Engineer: The target is a LytTR family DNA-binding domain-containing protein from Senegalimassilia: MVDPAEVEFVESERRKVRLHSVRGECIETYATLGQMLDMLPECFVHCHKSYLVNMACIVELRPSSVLLRSGREVPVSQRQRTSVRDSFFHYVGLNAR

The starting minibinder is: SEREEEEAFYRFLQTLGRREALAAYFAEMGKADRALEAGIISEEEYNEIFRVLYRAALRHLRQ

The two are predicted to dock like this:
Amino acid sequence: MVDPAEVEFVESERRKVRLHSVRGECIETYATLGQMLDMLPECFVHCHKSYLVNMACIVELRPSSVLLRSGREVPVSQRQRTSVRDSFFHYVGLNAR
Amino acid sequence: SEREEEEAFYRFLQTLGRREALAAYFAEMGKADRALEAGIISEEEYNEIFRVLYRAALRHLRQ
């Protein structure tokens, strides 16, 4: 049903995850973020203990958050700050022309 | 100013190949990370450094 390219970020809450689309739609399912990361394209990364973000949807990387195409802002934990930044610039470098 | 620092870093990156420019960006951000963790710079100073380096590196990669 949901095209992974349309998913901007994944949120975890208890035993469920919510997949949030660029259009604001949300799908909920039983899973962990780790399980979702195994199933989603490699453009998804952990940015917070409770969030995955689709790097293809990042408009701007900020010191403690990412701004997405929909205007949504998702937090980046201090622990994940370096890895998210490194992944994002590697992703941009591979896809830039 | 912030804009002047961004432009200076961008010009420096222009002297490097793509891989070297990414490495330079990561090295400078790593210094800022460590300085923040050590309390040598404030969050405000860190955010300024972040913006300067981010904007310069992104311009370089997207040209």

How does it sit on the target?

Analyst: All the structures and binding effects here are computed, not measured. The binder uses its second and third helices. Its L22, Y25, F26, Y54, A57 and L61 surround target F89. Binder D33 forms a salt bridge with target R85, while binder F50 lies against target L61, R62 and P63. This design is the incumbent until a mutant with better predicted binding replaces it.

Engineer: Would M29->F + L36->Q + L61->I bind less well than the incumbent?

Analyst: No, it is predicted to bind better, and becomes the incumbent. On helix 2, Q36 hydrogen-bonds to target R81, which leucine only grazed. F29 still meets target R85, and I61 target F89 and V92, though binder L22 and Y25 lose some packing. A polar partner plausibly suits the arginine, but no mutation is isolated.

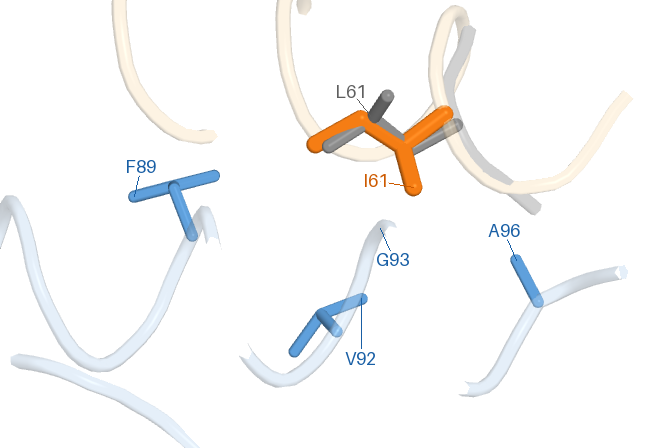
Binder L61->I near target F89 and V92, with the old side chain gray, the new one orange and target residues blue. In every panel, a dashed line is a polar contact in that particular model; the text follows the consensus of the predictions, so the two can differ.

Engineer: Does F29->M + F50->W make the binder stickier?

Analyst: Yes, it is predicted to be stickier, and both mutations carry forward. On helix 3, the larger W50 keeps target L61, R62 and P63 and also reaches R85, which the restored methionine still touches. Aromatic faces suit arginine, though either mutation could be responsible, and other contacts shift too.

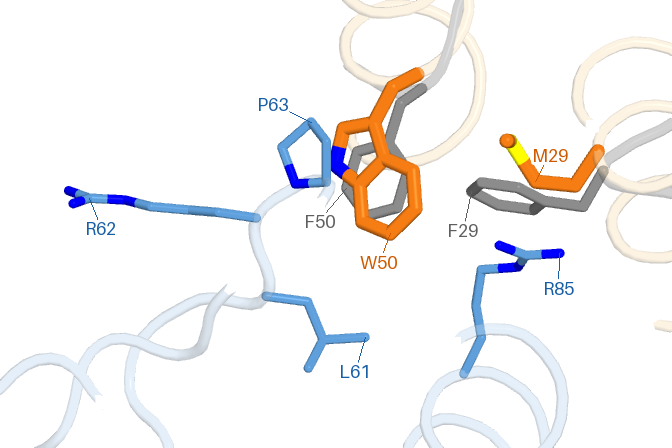
Binder F50->W + F29->M beside target L61, R62, P63 and R85.

Engineer: Say we introduce M29->F + L58->D + I61->H. Gain, loss or no real change?

Analyst: A large predicted loss, with no reliable binding pose. On helix 3, I61 rests on target F89 and V92, and L58 skims them. Charged or polar replacements probably suit that greasy patch poorly; F29 has already appeared in an improved design.

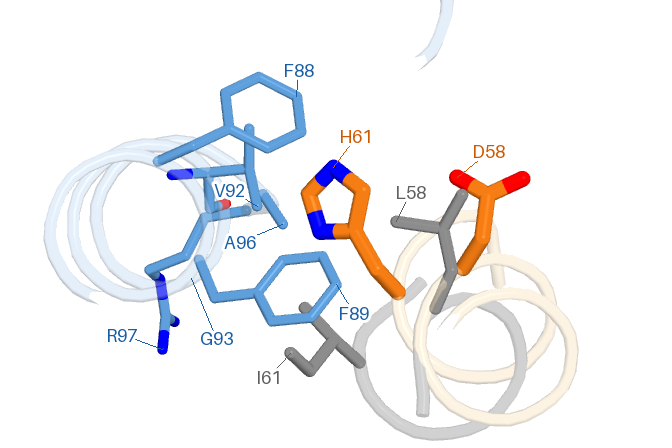
Binder I61->H + L58->D near target F88, F89 and V92.

Engineer: Would ordering A57->Y give me a better binder?

Analyst: No, a far worse one is predicted, and its placement is uncertain. Binder A57 sits directly against target F89, so there is probably no room for a tyrosine ring.

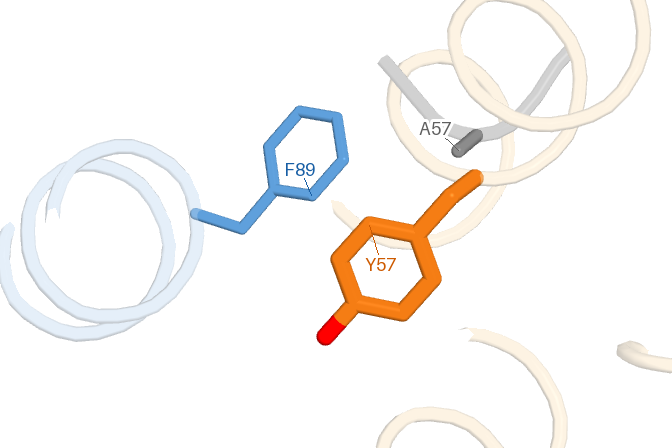
Binder A57->Y beside target F89.

Engineer: Is E37->S + L58->F + I61->W stronger than the incumbent?

Analyst: No, it is predicted to be much weaker, with no settled pose. Serine cannot keep E37's salt bridge to target R81, and the bulky rings may crowd target F89 and V92. Those costs cannot be separated.

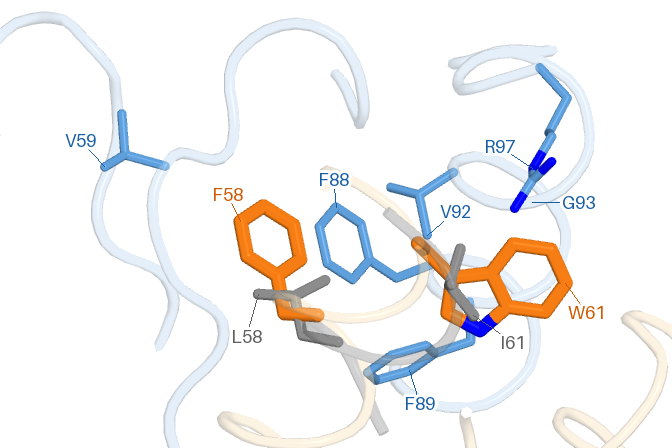
Binder I61->W + L58->F near target F88, F89 and V92.

Engineer: Is L22->F harmful or helpful to the complex?

Analyst: Very harmful in the prediction, which finds no convincing arrangement. L22 touches target F89 from helix 2. Phenylalanine is also hydrophobic, so size or shape is the likely problem.

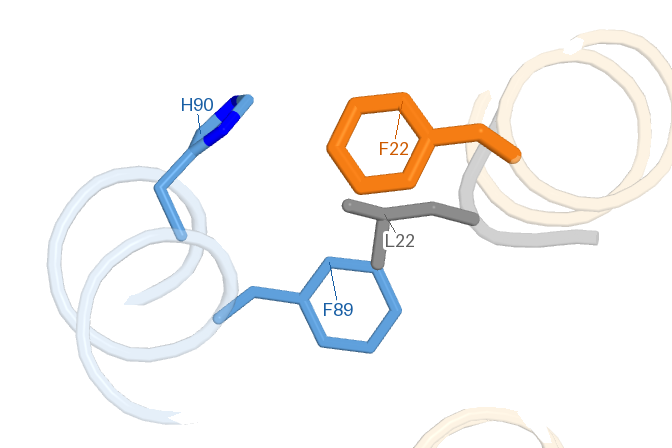
Binder L22->F beside target F89 and H90.

Engineer: Would D33->Q + E37->K + Y54->L bind less well?

Analyst: Yes, far less well by prediction, without a dependable pose. Binder D33 pairs with target R81 and R85, and E37 with R81, so neutralizing one acid and reversing the other probably hurts. Leucine also lacks the hydroxyl that Y54 offers the backbone of target L61.

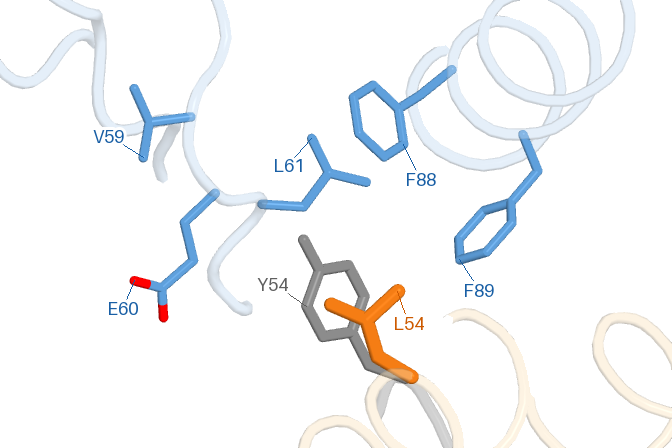
Binder Y54->L, laid onto the earlier design's pose, near target E60, L61 and F89.

Engineer: Does R18->F + Q63->H make it stickier?

Analyst: No, predicted binding is about equal, so the incumbent stays. F18 still touches target G93 but loses arginine's hydrogen bond to its backbone. New hydrogen bonds elsewhere, to target R81 and T82, may compensate. Neither residue at binder position 63 makes steady contact.

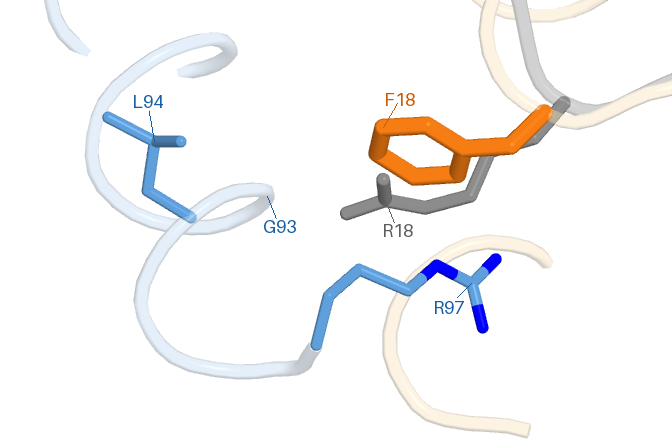
Binder R18->F near target G93, L94 and R97.

Engineer: Suppose we make D33->Q + Y54->N. Gain, loss or little change?

Analyst: A large computed loss, and the binder has no clear placement. Glutamine removes the charge facing target R81 and R85, while asparagine removes the ring against target L61 and F89. Either could matter.

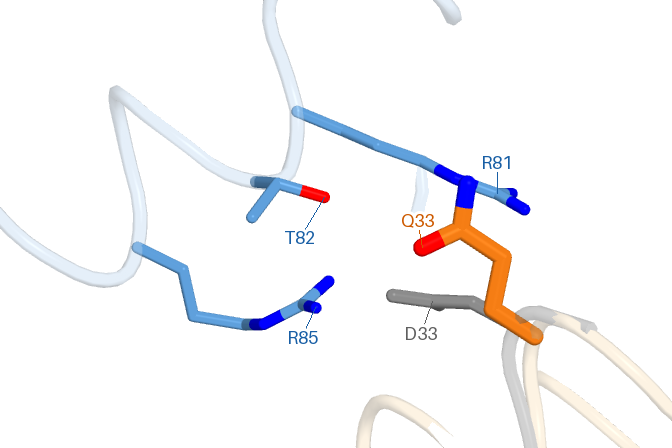
Binder D33->Q, laid onto the earlier design's pose, near target R81, T82 and R85.

Engineer: Would Y54->F alone give me a better binder?

Analyst: No, it is predicted to be far worse, with no trustworthy pose. Only the hydroxyl goes, which suggests that a bulky group here is a poor fit unless it can hydrogen-bond to the backbone of target L61.

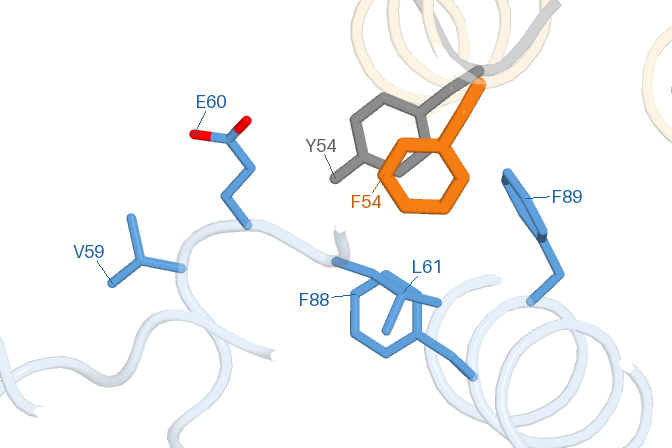
Binder Y54->F beside target E60, L61 and F89.

Engineer: Is Y54->S a stronger binder than the incumbent?

Analyst: Yes, much stronger by prediction, and it takes over. Serine still touches target F89 but gives up target L61, and binder D33 and E37 lose their salt bridges to target R81. Meanwhile, binder Y46 gains target R81 and R85, and binder N47 gains target P63. The tyrosine's hydrogen bond is therefore dispensable. Perhaps a very small residue lets helix 3 settle in a way that larger ones prevent.

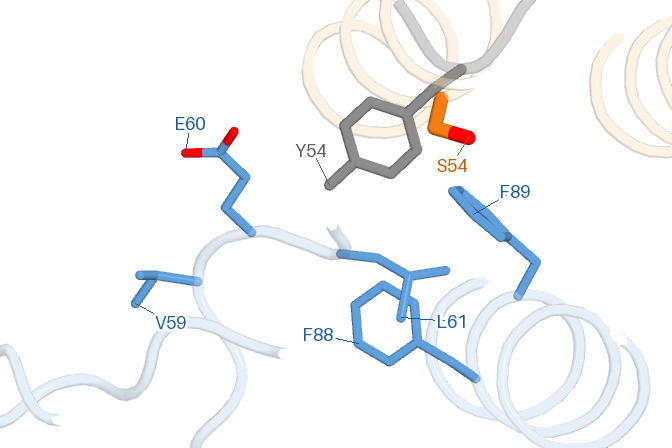
Binder Y54->S beside target E60, L61 and F89.

Engineer: Is R18->K + N47->D + S54->N harmful or helpful?

Analyst: Very harmful, as modelled. D47 and N54 still touch target P63 and F89 respectively, while K18 only brushes target A96. Binder W50 loses its packing and backbone hydrogen bond with target L61, and binder R51 leaves target P63. The larger asparagine may displace the helix, but it is not tested alone.

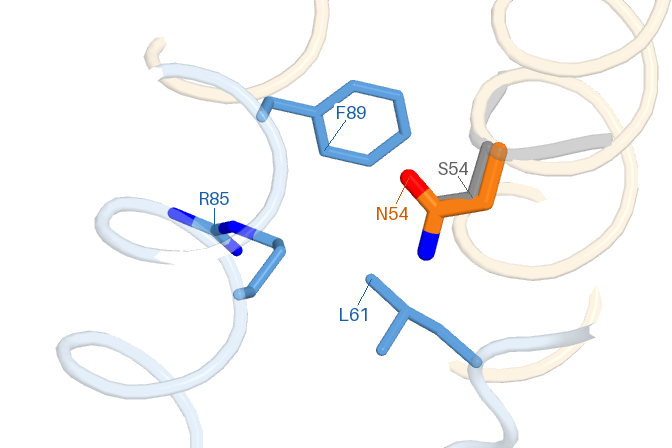
Binder S54->N near target L61, R85 and F89.

Engineer: Would Q36->L + L53->G + I61->L bind less well?

Analyst: No, it is expected to bind better, and becomes the incumbent. L36 gives up the hydrogen bond to target R81, binder L61 keeps target F89 and V92, and position 53 has no steady contact either way. Binder S54 and R18 gain hydrogen bonds to the backbones of target L61 and V92 respectively. Glycine might allow a subtle repositioning, but the contacts do not identify the cause.

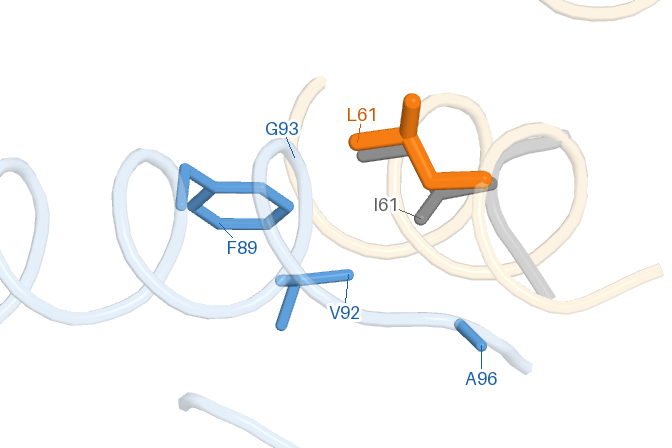
Binder I61->L near target F89 and V92.

Engineer: Does Y25->W + Q63->M make the binder stickier?

Analyst: No, it is predicted to be less sticky. W25 covers target R85 and F89 as tyrosine does. However, the binder's terminal residue loses its backbone hydrogen bond to target R97, and S54 loses its bond to target L61, which may explain the decline.

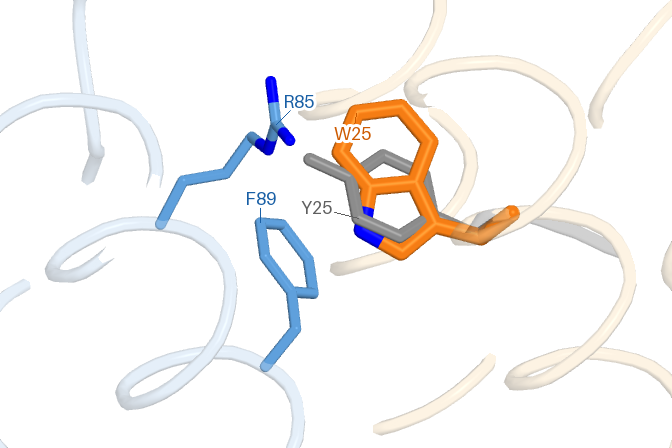
Binder Y25->W beside target R85 and F89.

Engineer: Say we introduce D33->Q + L61->Q. Gain, loss or no real change?

Analyst: A large predicted loss, with no well-defined complex. The mutant removes the charge paired with target R85 and puts a polar amide where leucine meets target F89 and V92. Both changes are plausibly costly.

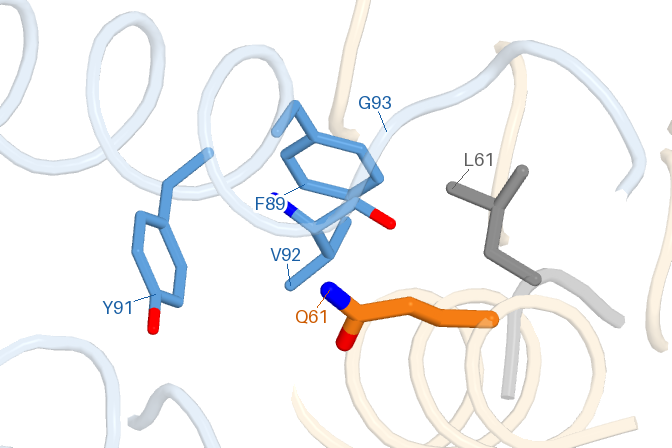
Binder L61->Q near target F89 and V92.

Engineer: Would ordering D33->E + L36->D get me a better binder?

Analyst: No, a much worse one is predicted. E33 loses the salt bridge to target R85 and only grazes T82, while D36 finds no steady partner. Binder E43 and Y46 also lose their polar links to target R81 and R85 respectively. Acids apparently need the right reach and position, even beside arginines.

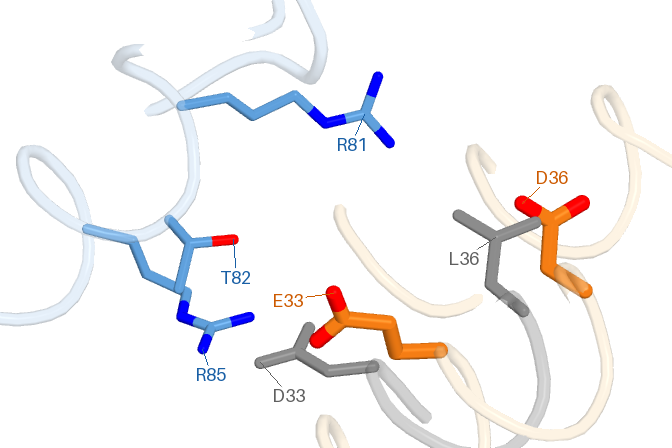
Binder D33->E + L36->D near target R81, T82 and R85.

Engineer: Is Y46->A + R62->D + Q63->W stronger than the incumbent?

Analyst: No, far weaker in the prediction. W63 gains broad contact, including target F88, Y91 and V92. But A46 loses target R81 and R85, D62 loses the hydrogen bond to target I58's backbone, and binder R18 and W50 each lose a bond to the target backbone. The new packing seems unable to repay those losses.

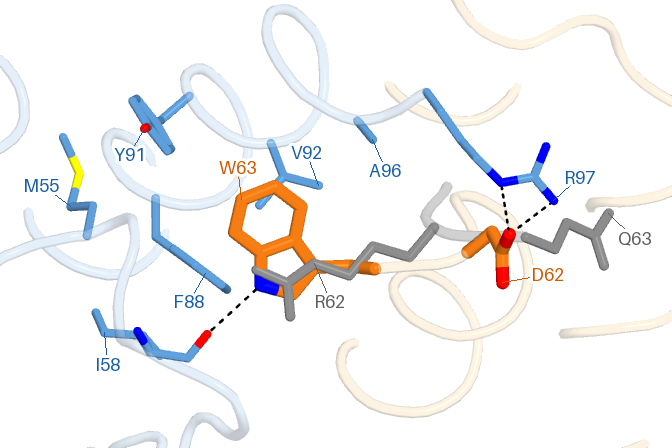
Binder Q63->W + R62->D near target I58, F88, Y91 and V92, with the old binder laid onto the new pose.

Engineer: Is R18->Y + Y25->M + Y46->W harmful or helpful?

Analyst: It is predicted to be very harmful, leaving the pose unresolved. In the incumbent, R18 hydrogen-bonds to the target backbone at V92, G93 and N95, Y25 spans target R85 and F89, and Y46 engages target R81 and R85. The replacements may disturb any of these.

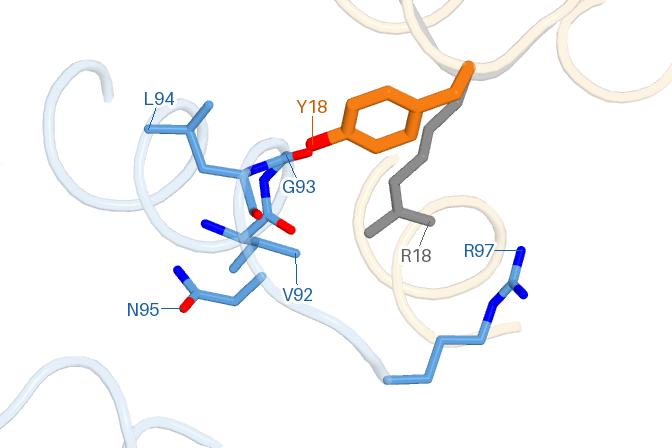
Binder R18->Y, laid onto the earlier design's pose, near target V92, G93 and N95.

Engineer: Would M29->Y + H60->F bind less well?

Analyst: Yes, much less well by prediction, with no credible placement. M29 lies against target R85, while H60 has no steady contact. Tyrosine may fit worse than flexible methionine, but an earlier incumbent carries phenylalanine there, so the contacts leave the cause unclear.

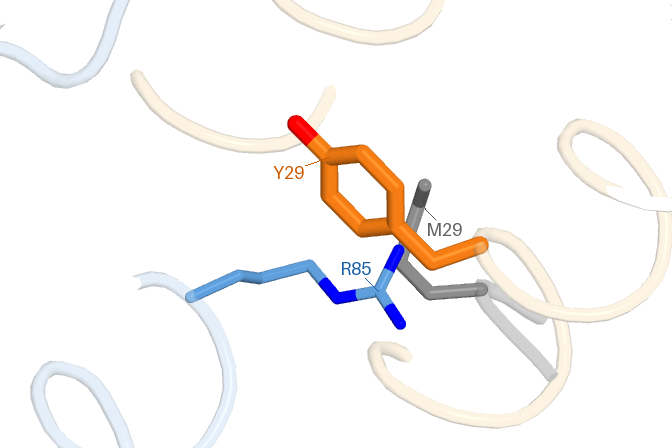
Binder M29->Y beside target R85.

Engineer: Which design comes out best overall?

Analyst: The incumbent left by Q36->L + L53->G + I61->L: SEREEEEAFYRFLQTLGRREALAAYFAEMGKADRALEAGIISEEEYNEIWRVGSRAALRHLRQ

It is predicted to bind far better than the start, with a confidently modelled interface. After the reversions, its net mutations are F50->W + L53->G + Y54->S, all on helix 3.

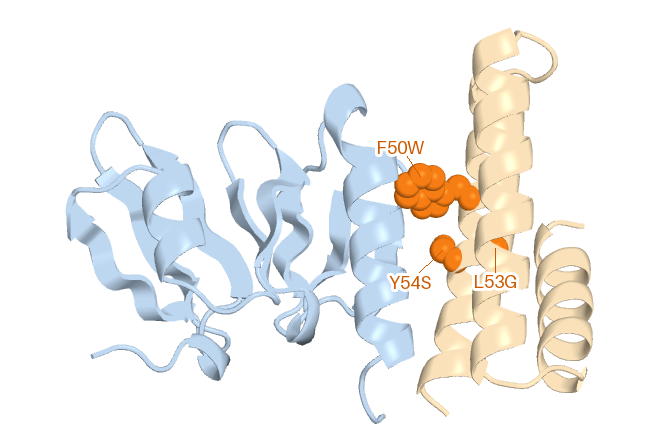
The whole final complex, with the target pale blue, the binder pale orange and side chains that differ from the start as orange spheres.

Engineer: So what does this target want from a binder?

Analyst: The predictions favor a closely fitted hydrophobic cradle for target F89, made of binder L22, Y25, F26, A57, L58 and L61, with the last two also covering target V92. Along the target's strand, they favor tryptophan at binder position 50 and a small serine at 54, both hydrogen-bonding to the backbone of target L61. That serine is the only improvement shown by a lone mutation. Target R81 and R85 are met by the binder's acidic E43 and D33, with packing from M29 and Y46, while binder R18 and R62 hydrogen-bond to the target backbone.

The predictions argue against aromatic bulk at binder positions 22 and 57, and against phenylalanine at 54. Less certainly, since these mutations come in combinations, they disfavor polar or aromatic residues at 58 and 61, replacing D33 even with glutamate, and giving up Y46.